# Fitting a nanobody to a YhbY family RNA-binding protein

A surface that mixes oily and charged side chains poses a chemical problem: a binder must cover the nonpolar groups without stripping water from charges that then have no partner. The site considered here, on an RNA-binding protein of the YhbY family from Amygdalobacter, is such a surface.

Target sequence: MTSKQRAFLIKLSHTLQANCQIGKAGLVEGNLQQLDAMLDKTELVKANVLPTFDTDLRDLANEIAKDIKAEVVIVIGRKIVFYRHSKELAKKGKALVLPR

Starting nanobody (VHH) sequence: EVKLVESGGGLVQPGGSLRLSCAASGSDFGLFKMGWYRQTPGKQRDLVADILLLGVTDYGDSVKGRFTISRDNTKNTVYLQMNSLKPEDTAVYYCYGRLLIGPPYWGQGTQVTVSS

This is the structural model for those sequences.
């Protein structure tokens, strides 16, 4: 992902609702499958990390992104924004068009 | 409390195979990362292989192509298929697991000995 593409996605993410929560008990298979499905539907997902986690949120974001094969767009405050191209949306002509 | 129980270690000839298993109990949640480290006397534990909840794997350089890690999330169990074993693979093998956040959990270790 280029710096221009990242900046574009950061700008888009400003209006996103954080519709995914990452809780103290960690992430379970069902939560990862939900995040995976949300990325297929929207390509760009904002997640909230609950304040009870006392960890490096960048390391957390990178571990999650590795397992769901997504890109970390930004980590700001206690929010993580993920991006993944969706073949499903692309077939419908609805995939995000990232700047060259 | 999470408990990790290893099985499958033992004595094997060079070129042989072993399959290690590690079952996790004591949590309603699957462990985010599970895997294996190994240790010889006087050395640090070295990564052998690990596997994430949705199946992404990582391997130590010395075992790539010879060892295969897999997991069964319905049984909270991780497996290590070890093929083409060499004397250098002789070590205590420790099962490792962790939730996304928090300290690691370790098994008691199982001895693998590769010798004629």
């Amino acid at each position: 992902m280029t710096s221009k593409q990242r900046a574009f996605l950061i700008k888009l993410s400003h209006t996103l609702q954080a519709n995914c929560q990452i809780g103290k008990a960690g992430l379970v298979e069902g939560n990862l499958q939900q995040l995976d499905a949300m990325l297929d539907k929207t390509e760009l997902v904002k997640a909230n990390v609950l304040p009870t986690f006392d960890t490096d949120l960048r390391d957390l974001a990178n571990e999650i992104a590795k397992d769901i094969k997504a890109e970390v767009v930004i980590v700001i405050g206690r929010k993580i924004v993920f991006y993944r191209h969706s073949k499903e949306l692309a077939k419908k002509g609805k995939a995000l068009v990232l700047p060259r | 409390e999470v408990k990790l129980v290893e099985s499958g270690g033992g004595l094997v000839q060079p070129g042989g195979s072993l399959r290690l298993s590690c079952a996790a109990s004591g949590s309603d949640f699957g462990l985010f990362k599970m895997g294996w480290y190994r240790q010889t006397p006087g050395k640090q534990r070295d990564l052998v292989a690990d596997i994430l909840l949705l199946g992404v794997t990582d391997y130590g350089d010395s075992v790539k192509g010879r060892f295969t890690i897999s997991r069964d999330n319905t049984k909270n169990t991780v497996y290590l298929q070890m093929n083409s074993l060499k004397p250098e693979d002789t070590a205590v093998y420790y099962c490792y697991g962790r939730l996304l956040i928090g300290p690691p959990y370790w098994g008691q270790g199982t001895q693998v000995t590769v010798s004629s």

All structures and changes in binding come from a computational model, and none is measured. Residues are numbered sequentially along each chain, with no antibody numbering scheme.

The target's helices present nonpolar L32, L60, I64 and I68 among acidic D36, E63 and D67 and basic K66, while its loops add V28 and K69. Each variant changes the binder and is built from the incumbent, the best design so far, with which it is then compared.

## CDR2 beside target D67

L52V/L53E/D58S is predicted to be unfavorable for binding. In the starting design, binder L52 rests on target K66 and D67, binder L53 covers target V28, E29 and L32, and binder D58 only grazes the surface. The variant cannot be placed reliably, so its contacts are unknown. Glutamate may suit these oily and acidic neighbors poorly, but the three changes cannot be separated.

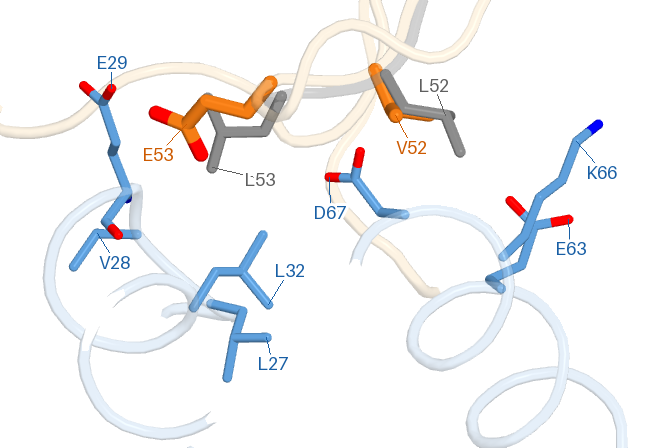
L53E and L52V laid onto the earlier pose near target V28, L32 and D67, with old side chains gray, new ones orange and target residues blue. Each close-up shows one of several predicted models, with close polar atoms joined by dashes; the description keeps to bonds found in a majority of the models.

By the model's reckoning, the L52G variant is a weaker binder than the incumbent. Glycine removes the side chain that lies against target K66 and D67, and no dependable pose emerges. Lost packing and a more flexible loop are both plausible causes.

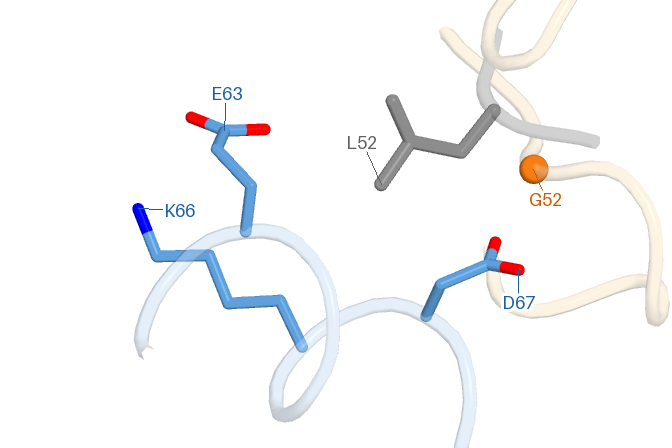
L52G beside target E63, K66 and D67.

With L52H/L53W, the binder is expected to bind less tightly. Rigid rings replace the leucines that meet the target around L32 and D67. Their shapes may not fit, though the placement is too uncertain to tell. The starting design remains the incumbent.

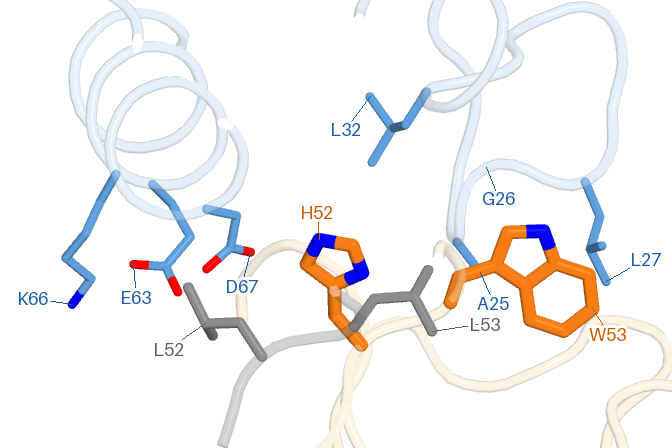
L52H and L53W near target L27, L32, K66 and D67.

## The surroundings of target E63 and L32

Against the target, the K33R form is predicted to perform better than the incumbent. Like lysine, the arginine forms a salt bridge with target E63, although it also approaches the positive charge of target K66. Its broad guanidinium group offers more ways to meet a carboxylate, which may outweigh that repulsion. K33R is carried forward.

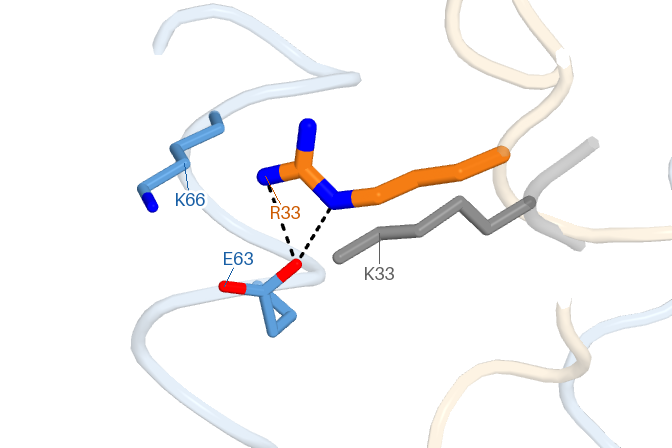
K33R with target E63 and K66.

In modelled binding, the L53A/I101E variant falls far below the incumbent. Beforehand, binder L53 touches target L32 and binder I101 touches target T55; afterward, there is no trustworthy pose. Alanine offers less nonpolar surface and glutamate brings negative charge toward an acidic region, so either could be costly.

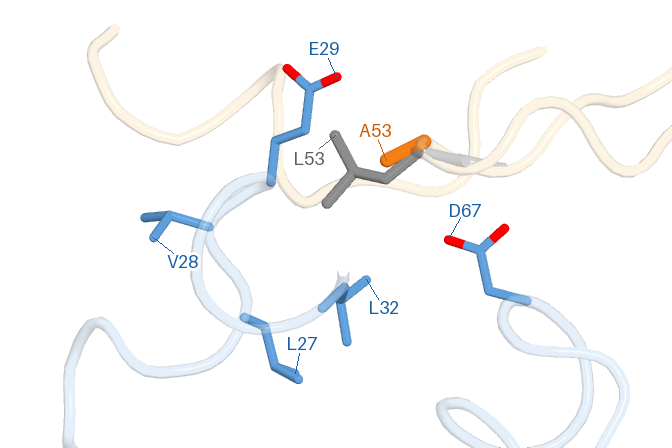
L53A laid onto the earlier pose, near target V28, E29, L32 and D67.

## From target D36 to the CDR3 contacts

G30A/L31E/V56Y is predicted to be highly favorable for binding. Binder V56 lies against target D67 and K69, whereas tyrosine covers I68 and K69 and reaches a hydrogen bond with target D36. Binder positions 30 and 31 previously have no steady contact; now E31 leans on target V28 and A30 brushes it.

The pose also shifts. Binder R33 gains a salt bridge to target D67 and a hydrogen bond to the backbone of target E63, while binder F29 and F32 lose contacts. The tyrosine is an attractive explanation, but the credit belongs to the set, and all three changes enter the incumbent.

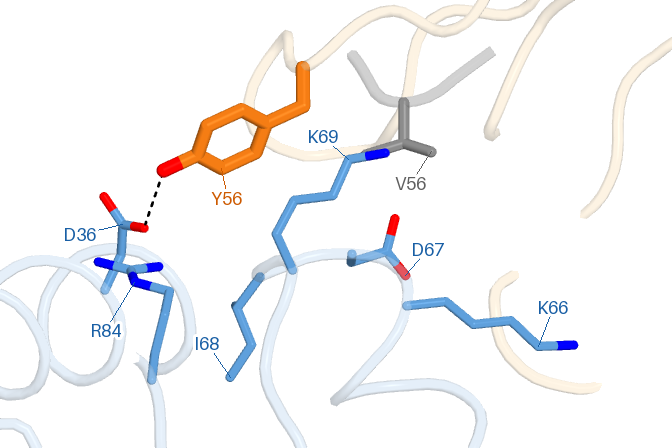
V56Y among target D36, D67, I68, K69 and R84.

The model rates R98L/L100V/I101L a far weaker binder than the incumbent. Before the changes, binder R98 pairs with target E63, and binder L100 and I101 together cover target L60, E63 and I64. The variant finds no reliable pose. All three new side chains are nonpolar, which suggests that oiliness alone is not enough for this loop.

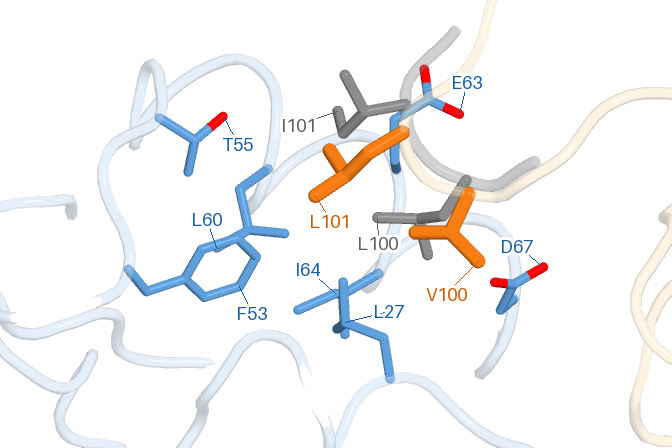
L100V and I101L facing target L60, E63 and I64.

With A30Y/Y56F/D58E, the binder is expected to bind much less tightly. Phenylalanine still covers target I68 and K69 but lacks the hydroxyl that bonds to target D36. Binder E58 preserves the salt bridge to target K69, binder Y30 meets target V28 and E29, and binder R98 loses its pairing with target E63. The missing hydroxyl is a reasonable suspect, though it is not tested alone.

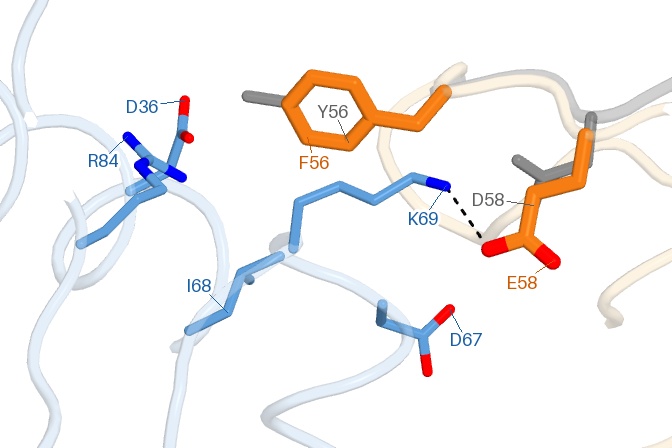
Y56F and D58E near target D36, I68 and K69.

The I101G form performs worse than the incumbent in the prediction. Isoleucine's packing against target L60 and E63 gives way to a backbone hydrogen bond with E63. Elsewhere, binder E31 gains contacts while binder R33 and L53 lose hydrogen bonds. The new polar contacts apparently do not repay these losses, perhaps because they merely replace bonds to water.

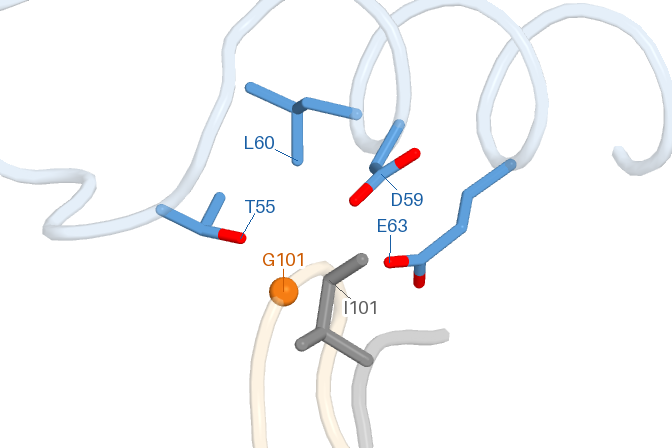
I101G beside target T55, D59, L60 and E63.

## CDR2 along the helix bearing target L32

The L53I/D58N variant's computed binding parallels that of the incumbent, which stays in place. Binder I53 keeps contact with target L32 and the backbone hydrogen bond to target D67, while trading target V28 for E29. Binder N58 replaces the salt bridge to target K69 with a hydrogen bond. Each change seems to preserve enough of the original role.

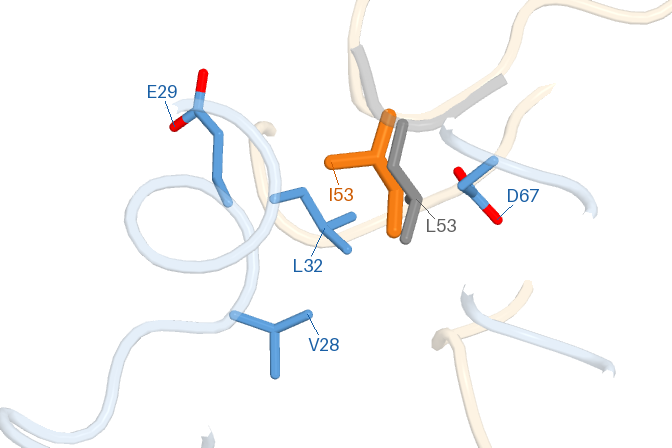
L53I with target V28, E29, L32 and D67.

L54I/R98K is favorable for predicted binding. Binder I54 sits against target L32, Q33 and D36, just as leucine does, and binder K98 only skims target E63, where arginine forms a salt bridge. These contacts do not explain the gain, though they suggest that this salt bridge is dispensable. Both changes are carried forward.

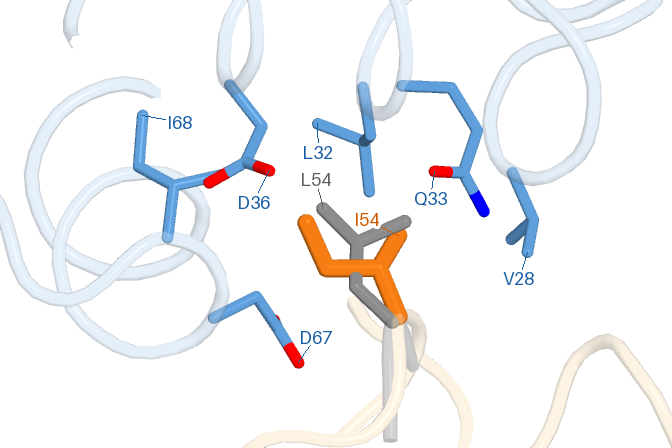
L54I against target L32, Q33 and D36.

## CDR1 and CDR3 at target E63

By the model's reckoning, I101G on this newer incumbent gives a weaker binder. Glycine again exchanges packing on target L60 and E63 for a backbone hydrogen bond, and binder R33 and L53 again lose hydrogen bonds. The repetition suggests that isoleucine helps seat the other loops as well as its own.

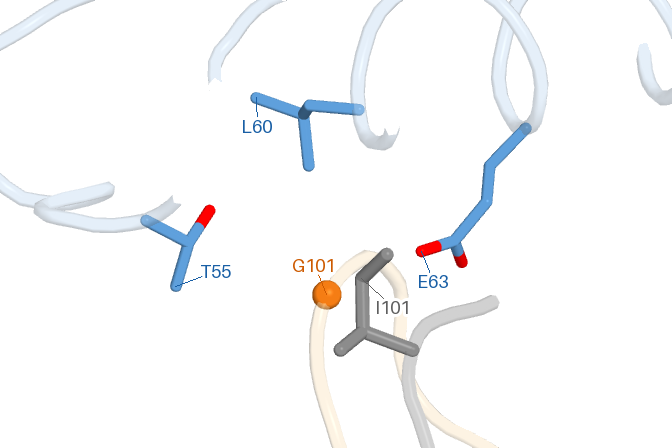
I101G near target T55, L60 and E63.

With R33K, the binder is expected to bind less tightly. Lysine retains the salt bridges to target E63 and D67 but loses the hydrogen bond to the E63 backbone, and added packing by binder I54 and L100 does not compensate. Arginine is thus preferred in two backgrounds, which points to the shape and hydrogen-bonding capacity of its tip as well as its charge.

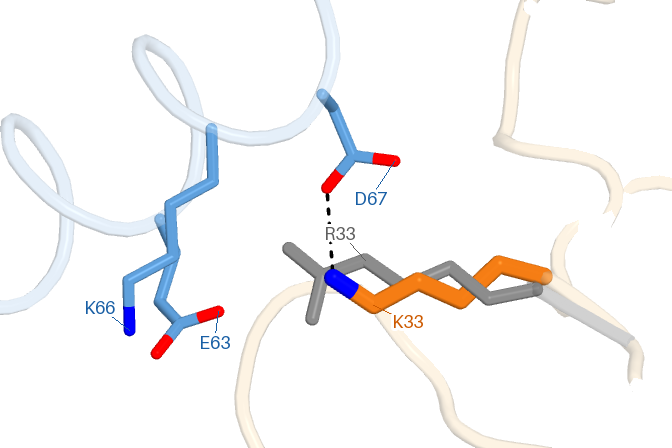
R33K with target E63, K66 and D67.

Against the target, the L99E/I101G form is modelled to perform worse than the incumbent. Binder L99 has no steady contact, and glutamate there scarcely reaches target E63. Glycine once more gives up contact with target L60, the likeliest cause given its effect alone. A new salt bridge between binder D50 and target K66 does not rescue the variant.

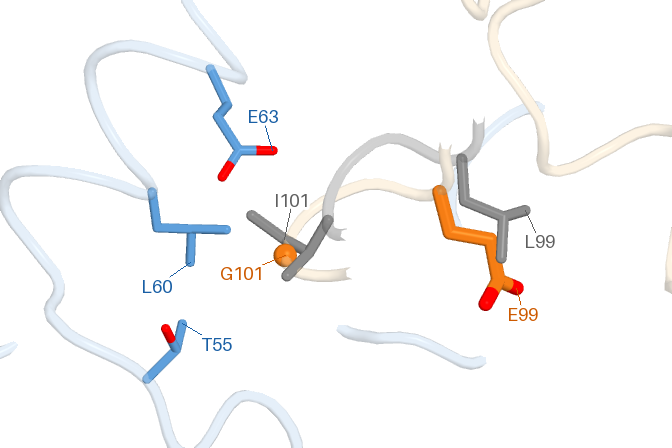
L99E and I101G near target T55, L60 and E63.

## The CDR2 face and neighboring loops

The L52N/I54L/K98R variant underperforms the incumbent in predicted binding by a wide margin. Binder N52 hydrogen-bonds to the backbone of target D67, where leucine supplies packing. The pose shifts, and binder R33 loses its bonds to target E63. Because I54L/K98R undoes an earlier gain, asparagine cannot take all the blame, although every variant that replaces binder L52 has fared poorly.

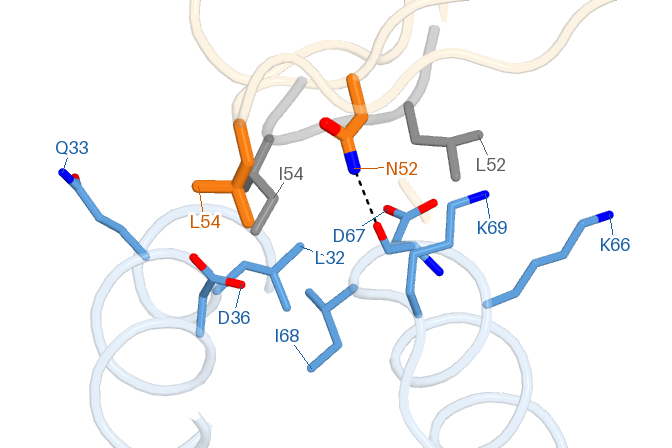
L52N and I54L near target L32, Q33, D36 and D67.

R33N/L53R/I54Y is computed to be strongly unfavorable for binding. It removes the charge that pairs with target E63 and D67, puts arginine where leucine covers target V28 and L32, and enlarges the side chain facing target Q33 and D36. Any of these could hurt, and the model offers no credible pose to distinguish them.

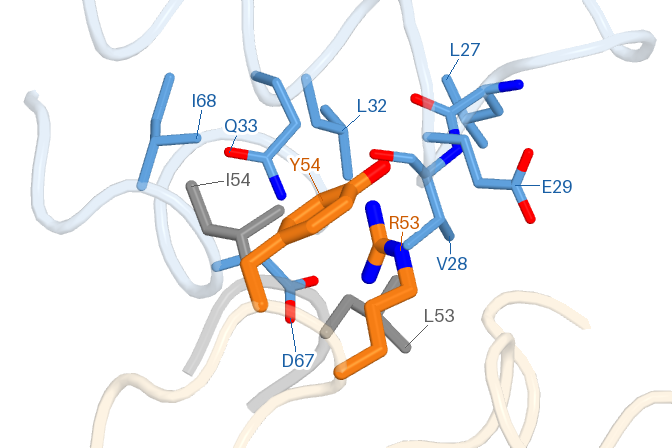
L53R and I54Y laid onto the earlier pose, near target V28, L32, Q33 and D67.

The model finds I54Y alone a far weaker binder than the incumbent. Tyrosine touches target L32, Q33 and D36, as isoleucine does, so the contacts give no explanation. A large ring may fit awkwardly against this helix, where smaller aliphatic side chains are accommodated.

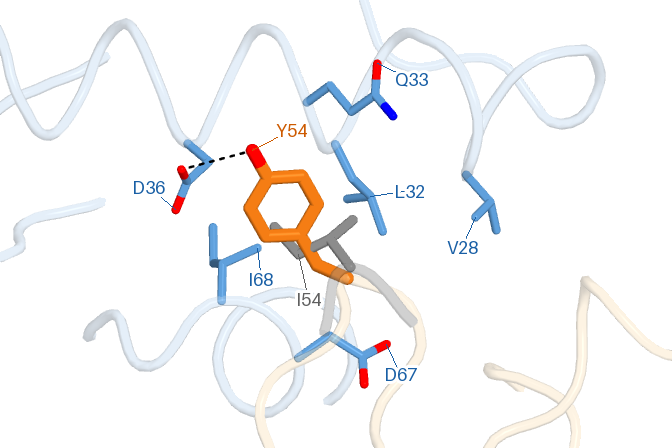
I54Y against target L32, Q33 and D36.

With L99E, the binder is expected to bind about as tightly, and the incumbent is retained. Neither side chain makes steady contact with the target. This neutral result supports reading the loss in L99E/I101G as mainly the work of glycine.

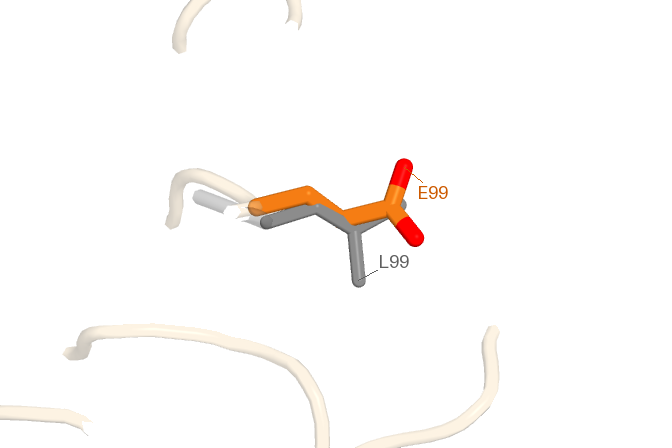
L99E, with no target residue close enough to be drawn.

## The whole interface

The best design overall carries G30A/L31E/K33R/L54I/V56Y/R98K. It is predicted to bind far better than the starting nanobody, and its interface is modelled with confidence.

Final sequence: EVKLVESGGGLVQPGGSLRLSCAASGSDFAEFRMGWYRQTPGKQRDLVADILLIGYTDYGDSVKGRFTISRDNTKNTVYLQMNSLKPEDTAVYYCYGKLLIGPPYWGQGTQVTVSS

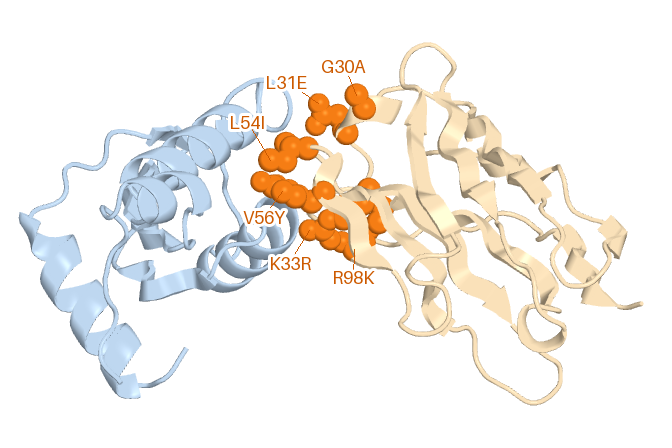
The final complex, with the target pale blue, the binder pale orange and side chains that differ from the start as orange spheres.

The predictions favor a binder that combines aliphatic packing with well-placed polar groups. Arginine at binder position 33 engages target E63 and D67 and does better than lysine. Tyrosine at position 56 covers target I68 and K69 and, in the final model, hydrogen-bonds to target D36 and R84. Its benefit is seen only together with binder A30 and E31, the latter resting on target V28. Binder D58 pairs with target K69, though asparagine is tolerated alongside L53I.

For packing, the predictions favor leucine at binder position 52 against target D67, leucine or isoleucine at 53 against target L32, and isoleucine at 54, introduced with binder K98, against target L32, Q33 and D36. Binder L100 and I101 cover the patch around target L60, while binder position 99 accepts either leucine or glutamate.

The predictions argue against glycine at binder position 52 or 101 and tyrosine at 54. On the weaker evidence of combined changes, they also discourage charged or bulky residues at 53 and removal of the hydroxyl at 56.